User: The target is a single-stranded DNA-binding protein from Actinomycetes, possibly one domain of it. Where does the starting nanobody sit?

Target: MSAPTNEGTTPSSQETVEAVNDVRLVGRLAAPAESRELPSGDTLVAFRVVVDRPPGQQQRQRVDALECVVWSGRVKRSVRTWREGDVVEVSGSIRRRFFRTAVGTGSRVEVEVRSGRVLRRARSG

Starting nanobody: QLQLVESGGGLVQAGGSMRLSCAASRNIINYNMGWHRQAPGKQRELVAKIYGTVTDYADSVKGRFTISRDNTKNTVYLQMNSLKVEDTAVYYCAAADTHTGKDYWGQGTQVTVSS

Here is the predicted structure of the unmutated complex.
Amino acid sequence: MSAPTNEGTTPSSQETVEAVNDVRLVGRLAAPAESRELPSGDTLVAFRVVVDRPPGQQQRQRVDALECVVWSGRVKRSVRTWREGDVVEVSGSIRRRFFRTAVGTGSRVEVEVRSGRVLRRARSG
Amino acid sequence: QLQLVESGGGLVQAGGSMRLSCAASRNIINYNMGWHRQAPGKQRELVAKIYGTVTDYADSVKGRFTISRDNTKNTVYLQMNSLKVEDTAVYYCAAADTHTGKDYWGQGTQVTVSS
Repeated sequence: MSAPTNEGTTPSSQETVEAVNDVRLVGRLAAPAESRELPSGDTLVAFRVVVDRPPGQQQRQRVDALECVVWSGRVKRSVRTWREGDVVEVSGSIRRRFFRTAVGTGSRVEVEVRSGRVLRRARSG
Repeated sequence: QLQLVESGGGLVQAGGSMRLSCAASRNIINYNMGWHRQAPGKQRELVAKIYGTVTDYADSVKGRFTISRDNTKNTVYLQMNSLKVEDTAVYYCAAADTHTGKDYWGQGTQVTVSS
């Protein structure tokens, strides 16, 4: 009795990688977030978070200014209230965004923010 | 704002060579660069591009055209060898900002290849 082997025809979950793409940043808002209207009429909100490098890891660069984008309406409304210099926490995923140009396809790596909050307001002068 | 100015076009006999230059108004290290051309009655087409040190070409010019850049002079070149009458076109320099994807264009320079 020779039954057909199902091992070669039944994909198993052990061949599927459990993907993890979680980013958490705590840093200062570099400038007020900018709204950008897409051709579709949808709005994207973008900002940068400045994160200090630990003392022994500063070599030639003391900070990282990390690009963040927001697609969610709820998070957009929150981020629009943030002020330059606020200490913020953002969580999301790092994504490579592609865009077409006159000289071919370009790309940029950004943090796509899923959630965020102000930890400490910048002082008003 | 980036400004691009082409030069080096003109009249050349088939089989000849010509070098186009594209002078940029600022440092081009953060831009991907390329050359387009538009023949009369045809759509504009990308013929060469350079991303950092990596180059690519349209099949119609591969082996005959060479794109290069000199970042110290903020200049991109297109060396065109073994020119054919069908290479006759207005040649445009193009740049794309590697951060925003915004495109910038020169005004174009005419290349005419006579038989």

Model: It sits around the target loop of Thr101, Ala102 and Val103, and also reaches target Arg108 on a strand. All structures and outcomes here come from computation, with no affinity measured. Numbering is sequential along each chain, rather than by an antibody scheme.

User: What does p.Tyr51Val do in the binder's CDR2?

Model: Tyr51 rests against target Val103 and hydrogen-bonds to its backbone. Predicted affinity is essentially unchanged, so the starting design remains the incumbent, the best so far. Valine only grazes Val103, suggesting that the tyrosine's contacts are dispensable.

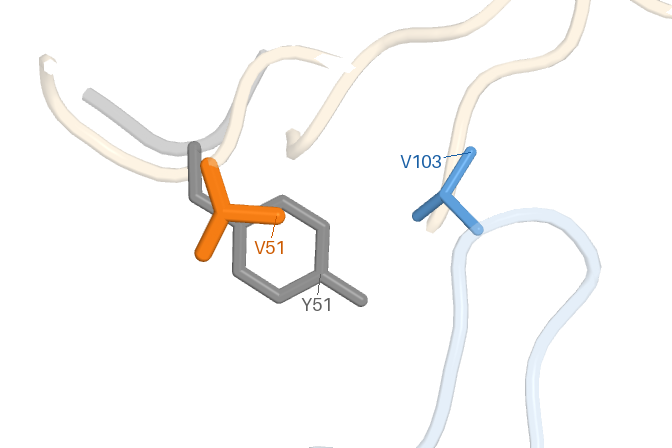
Binder p.Tyr51Val beside target Val103, with the old binder overlaid on the new pose, the old side chain gray, the new one orange and the target blue. In every panel, a dashed line is a polar contact in that particular model; the text goes by what most predictions agree on, which may be fewer bonds.

User: And p.Gly34Ile in CDR1?

Model: Gly34 lightly touches target Val103. The variant comes out far behind in the prediction, with no reliable pose. A branched side chain may crowd the space the target loop occupies.

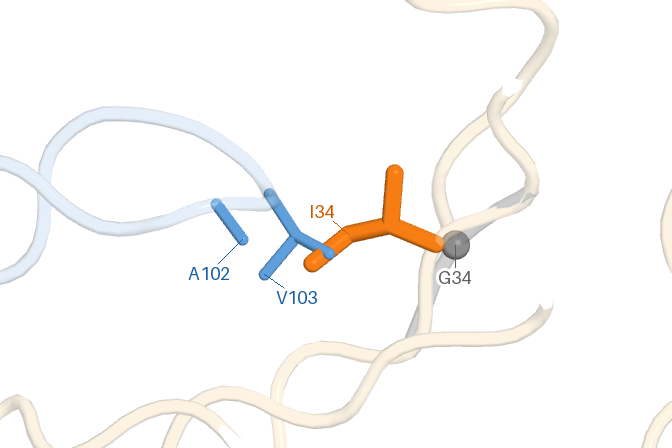
Binder p.Gly34Ile overlaid on the earlier pose, with target Ala102 and Val103.

User: What about p.Asn32Thr + p.Ala94Leu + p.Asp103Glu?

Model: Asn32 in CDR1 brushes target Val103, and Ala94 in CDR3 brushes target Ala102 and Val103. Binder Asp103, also in CDR3, lies against target Thr101 and Ala102 and hydrogen-bonds to the latter's backbone. Predicted affinity is lower. No dependable pose emerges, and the three substitutions cannot be judged separately.

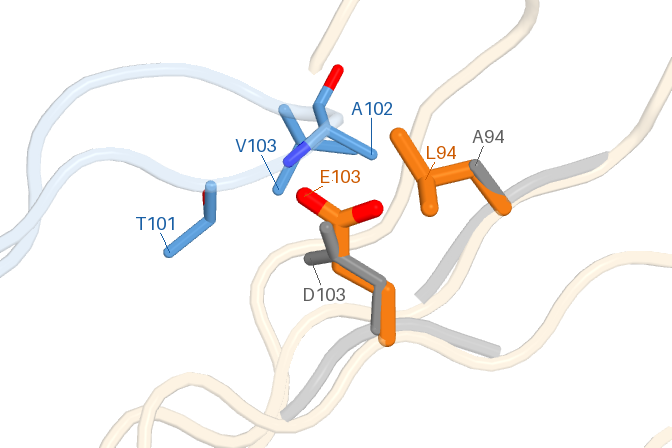
Binder p.Asp103Glu and p.Ala94Leu on the earlier pose, with target Thr101, Ala102 and Val103.

User: How does p.Thr98Gly fare?

Model: Thr98 in CDR3 skims target Phe99 and Arg108. This variant falls far behind in the prediction and cannot be placed confidently. Such faint contacts do not explain the loss, though glycine might loosen CDR3.

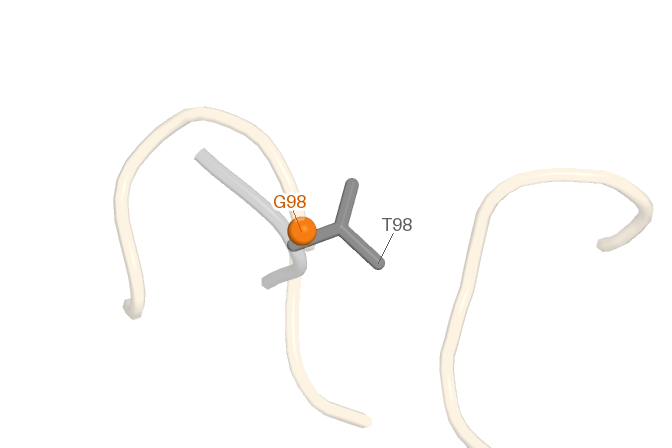
Binder p.Thr98Gly, with no target residue near enough to draw.

User: What happens with p.Asp103Val?

Model: This replaces the aspartate that contacts target Thr101 and bonds to the Ala102 backbone. Predicted affinity is much lower, and the pose is uncertain. Valine's side chain cannot hydrogen-bond, which may contribute.

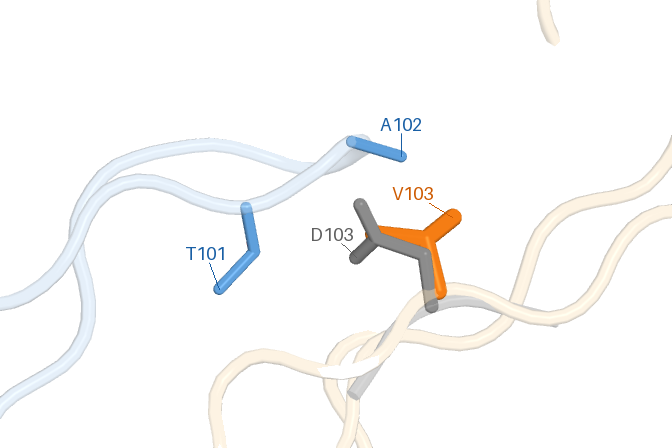
Binder p.Asp103Val on the earlier pose, with target Thr101 and Ala102.

User: And p.Asp103Pro?

Model: The same contacts with target Thr101 and Ala102 are involved. Proline also comes out far behind in the prediction, without a trustworthy pose. Both results suggest that aspartate's polarity or shape matters beside this loop.

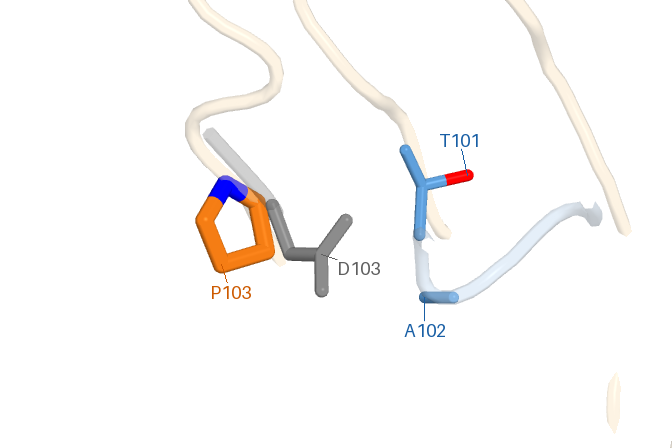
Binder p.Asp103Pro on the earlier pose, beside target Thr101 and Ala102.

User: What does p.His99Phe do?

Model: His99 in CDR3 leans on target Arg108. Predicted affinity is much higher, and this variant becomes the incumbent. Binder Phe99 keeps that contact, adds packing against target Arg36, Leu44 and Ala46, and hydrogen-bonds through its backbone to target Arg97. The nonpolar ring probably suits this patch of hydrophobic side chains and arginine stems better than polar histidine does.

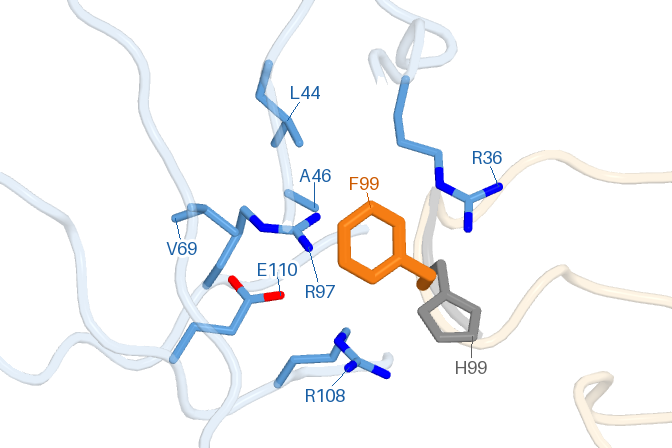
Binder p.His99Phe, with the old binder overlaid on the new pose, among target Arg36, Leu44, Ala46, Arg97 and Arg108.

User: From there, what about p.Asn32Leu + p.Lys49Trp + p.Thr100Ile?

Model: Asn32 grazes target Val103, Lys49 in CDR2 presses against it, and Thr100 in CDR3 meets target Leu38. The variant lands far behind the incumbent in the prediction, with no reliable pose. Tryptophan could crowd the target loop, but its effect is not isolated.

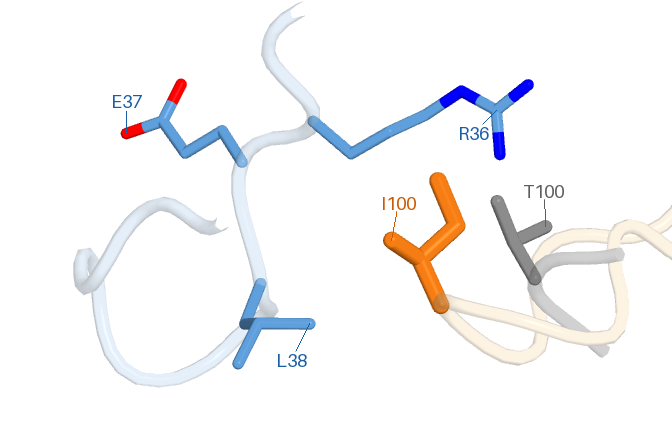
Binder p.Thr100Ile with target Arg36, Glu37 and Leu38.

User: And p.Gly101Leu?

Model: Gly101 in CDR3 lightly contacts target Pro39, Phe99, Arg100 and Thr101. With leucine, predicted affinity is far lower and the placement is unclear. There may be too little room for a side chain.

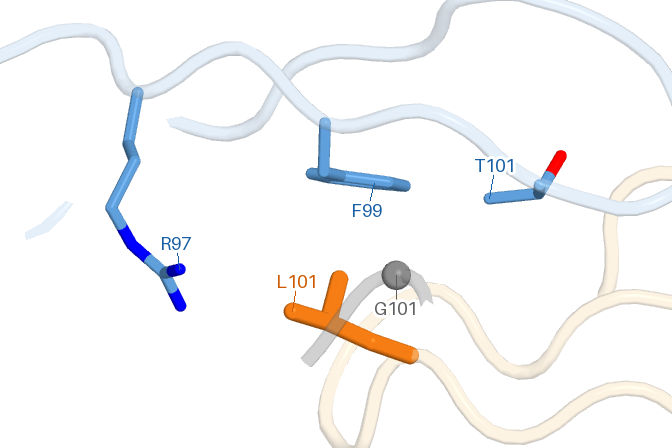
Binder p.Gly101Leu with target Arg97, Phe99 and Thr101.

User: How about p.Thr98Phe?

Model: Thr98 still only skims target Phe99 and Arg108. The prediction puts this variant far behind, without a dependable pose. Since glycine also lost, the position may need a modest, polar side chain.

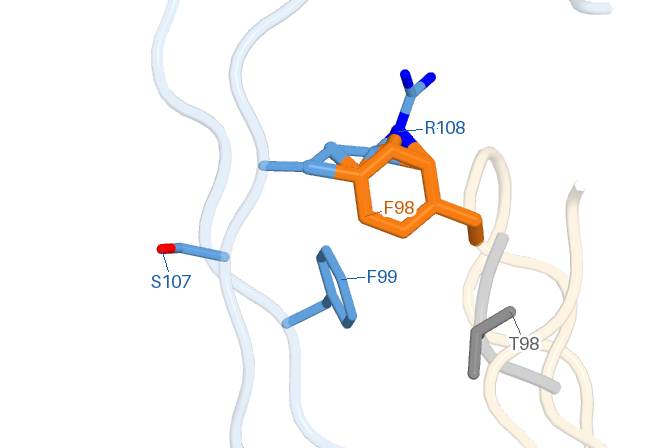
Binder p.Thr98Phe with target Phe99, Ser107 and Arg108.

User: What comes of p.Gly34Met?

Model: Gly34 sits just within reach of target Val103. Predicted affinity is much lower, and no convincing pose appears. Flexible methionine loses as branched isoleucine did, consistent with a tight space.

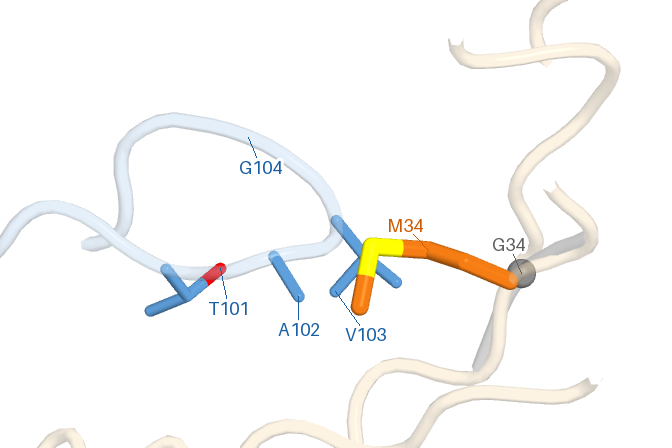
Binder p.Gly34Met on the earlier pose, with target Thr101, Ala102, Val103 and Gly104.

User: And p.Phe99Tyr?

Model: Binder Phe99 nestles against target Arg36, Leu44, Ala46 and Arg108, with a backbone hydrogen bond to Arg97. Tyrosine comes out far behind in the prediction. It retains the arginine contacts but loses Leu44 and Ala46. Its hydroxyl is probably unwelcome in the nonpolar part of the patch, which fits histidine's weaker showing too.

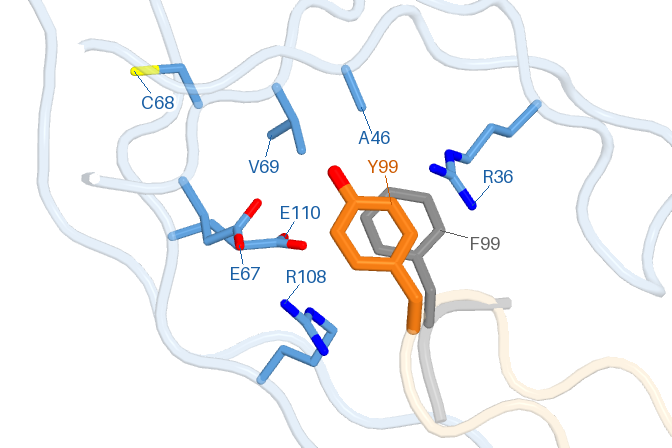
Binder p.Phe99Tyr with target Arg36, Ala46, Val69, Arg108 and Glu110.

User: What does p.Gly101Arg do?

Model: The glycine lies at the edge of contact with target Pro39, Phe99, Arg100 and Thr101. Predicted affinity is far lower, with the pose unresolved. Charged and nonpolar replacements both lose, so glycine's size or backbone freedom likely matters.

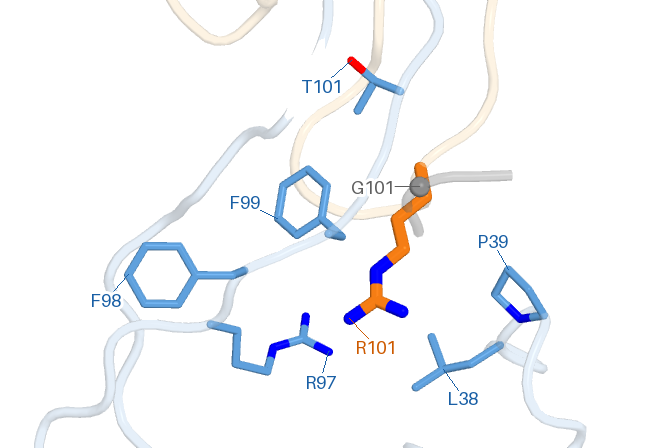
Binder p.Gly101Arg with target Leu38, Pro39, Arg97, Phe99 and Thr101.

User: How does p.Asn32Asp + p.Lys49Phe + p.Thr100Leu compare?

Model: Asn32 brushes target Val103, Lys49 rests on it, and Thr100 rests on target Leu38. This set is far behind in the prediction and has no reliable placement. Both combinations at these positions put an aromatic at 49 and a larger hydrophobe at 100, but neither identifies the cause.

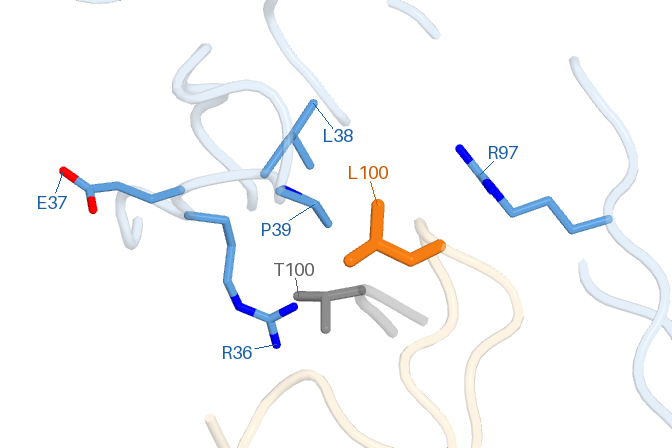
Binder p.Thr100Leu with target Arg36, Leu38, Pro39 and Arg97.

User: What about p.Thr98Asp + p.Phe99Tyr + p.Asp103Asn?

Model: Binder Thr98 grazes target Phe99 and Arg108, binder Phe99 occupies the patch around target Leu44, and binder Asp103 holds target Thr101 and Ala102. Predicted affinity is much lower, and the pose is uncertain. Tyrosine alone was already costly, so this says little about the other substitutions.

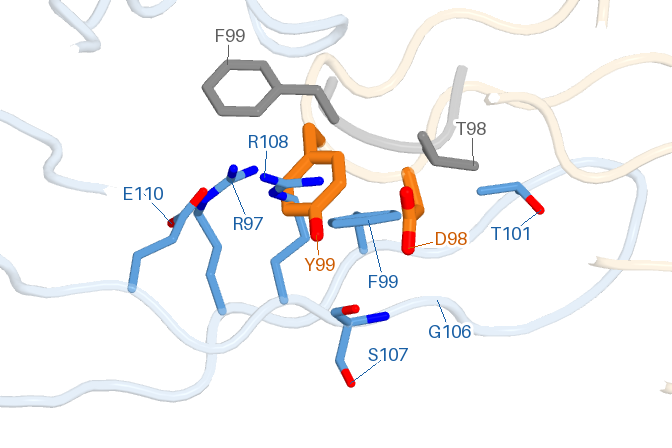
Binder p.Phe99Tyr and p.Thr98Asp on the earlier pose, with target Arg97, Phe99, Arg108 and Glu110.

User: And p.Gly52Arg + p.Ala94Val + p.Thr98Asp?

Model: Gly52 in CDR2 has no consistent target contact. Ala94 brushes target Ala102 and Val103, and Thr98 brushes target Phe99 and Arg108. The variant comes out ahead in the prediction and becomes the incumbent, carrying all three substitutions forward.

Asp98 forms a salt bridge and a backbone hydrogen bond with target Arg108. Val94 still touches the loop only lightly, and Arg52 finds no steady partner. Elsewhere, binder Asn32 now packs against target Val103, His36 packs against target Ala102, and Lys49 bonds to the Val103 backbone, while Tyr51 loses its packing and hydrogen bond there. Charge pairing is a plausible source of the gain, but no variant isolates it.

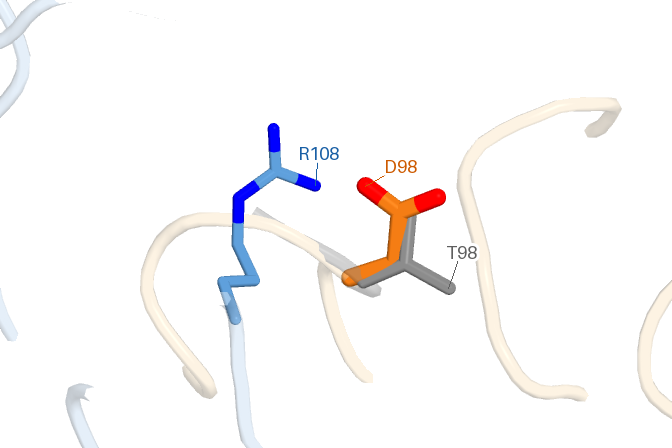
Binder p.Thr98Asp with target Arg108.

User: What happens with p.Ala96Met + p.Thr100Ile + p.Asp103His?

Model: In CDR3, Ala96 meets target Thr101, Thr100 meets target Arg36 and Leu38, and Asp103 holds target Thr101 and Ala102. Predicted affinity is far lower than the incumbent's, with no dependable pose. Losing Asp103 fits earlier losses, though the added bulk elsewhere could also contribute.

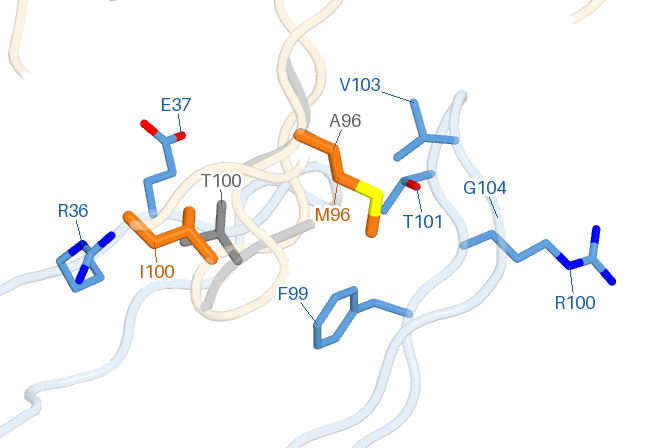
Binder p.Thr100Ile and p.Ala96Met on the earlier pose, with target Arg36, Glu37, Phe99, Thr101 and Val103.

User: And p.Val94Ala + p.Asp98Ile + p.Asp103Ser?

Model: Val94 skims target Ala102 and Val103, Asp98 pairs with target Arg108, and Asp103 contacts target Thr101 and Ala102. The variant comes out far behind in the prediction and cannot be placed reliably. Removing both aspartates may disrupt two parts of the interface, although their shares are unknown.

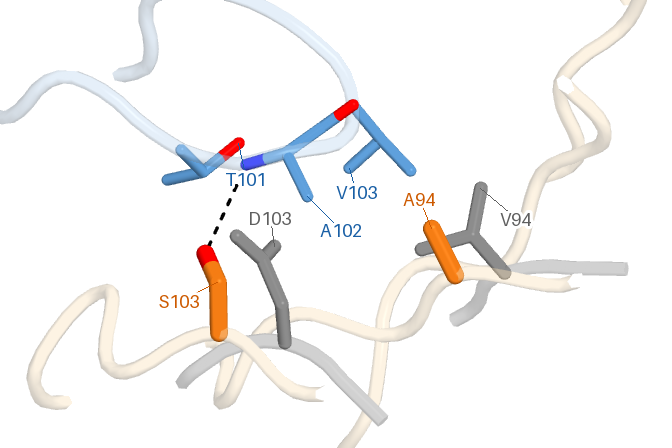
Binder p.Asp103Ser and p.Val94Ala with target Thr101, Ala102 and Val103.

User: Which design is best overall?

Model: It is the one carrying p.Gly52Arg + p.Ala94Val + p.Thr98Asp + p.His99Phe. Its predicted affinity is much higher than the starting design's, and its interface is modelled with moderate confidence.

Final nanobody: QLQLVESGGGLVQAGGSMRLSCAASRNIINYNMGWHRQAPGKQRELVAKIYRTVTDYADSVKGRFTISRDNTKNTVYLQMNSLKVEDTAVYYCVAADDFTGKDYWGQGTQVTVSS

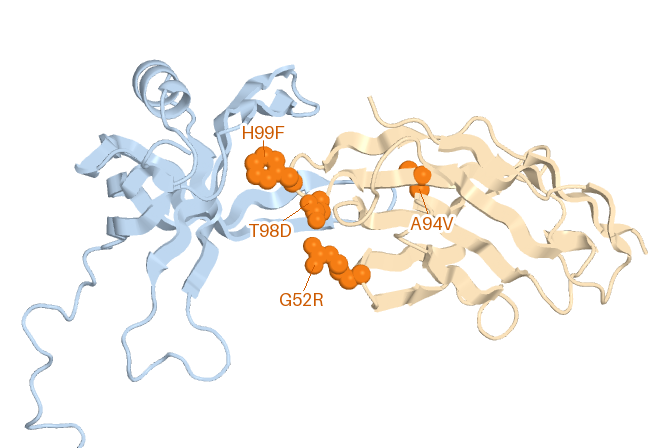
The whole final complex, with the target pale blue, the binder pale orange and side chains that differ from the start as orange spheres.

User: What does this target want from a binder?

Model: The predictions favor engaging two areas. On the target's strands, they favor phenylalanine at binder position 99, against target Arg36, Leu44, Ala46, Val69 and Arg108, with its backbone bonded to Arg97. Acidic neighbors complement the arginines: binder Asp97 pairs with target Arg36, and Asp98 with target Arg108. Binder Thr100 lies against target Arg36 and Leu38.

At the target loop, they favor close packing with hydrogen bonds to its backbone. Binder His36 and Asp103 bond to target Ala102, and Lys49 to target Val103. Binder Asn32, Leu46, Ala96 and Trp105 pack around the loop, while Tyr51 appears replaceable.

The predictions disfavor bulky replacements for binder Gly34 and Gly101, a polar ring at 99, glycine or phenylalanine at 98, and giving up Asp103. Aromatics at 49 and larger hydrophobes at 100 also merit caution, though that evidence comes only from combined substitutions.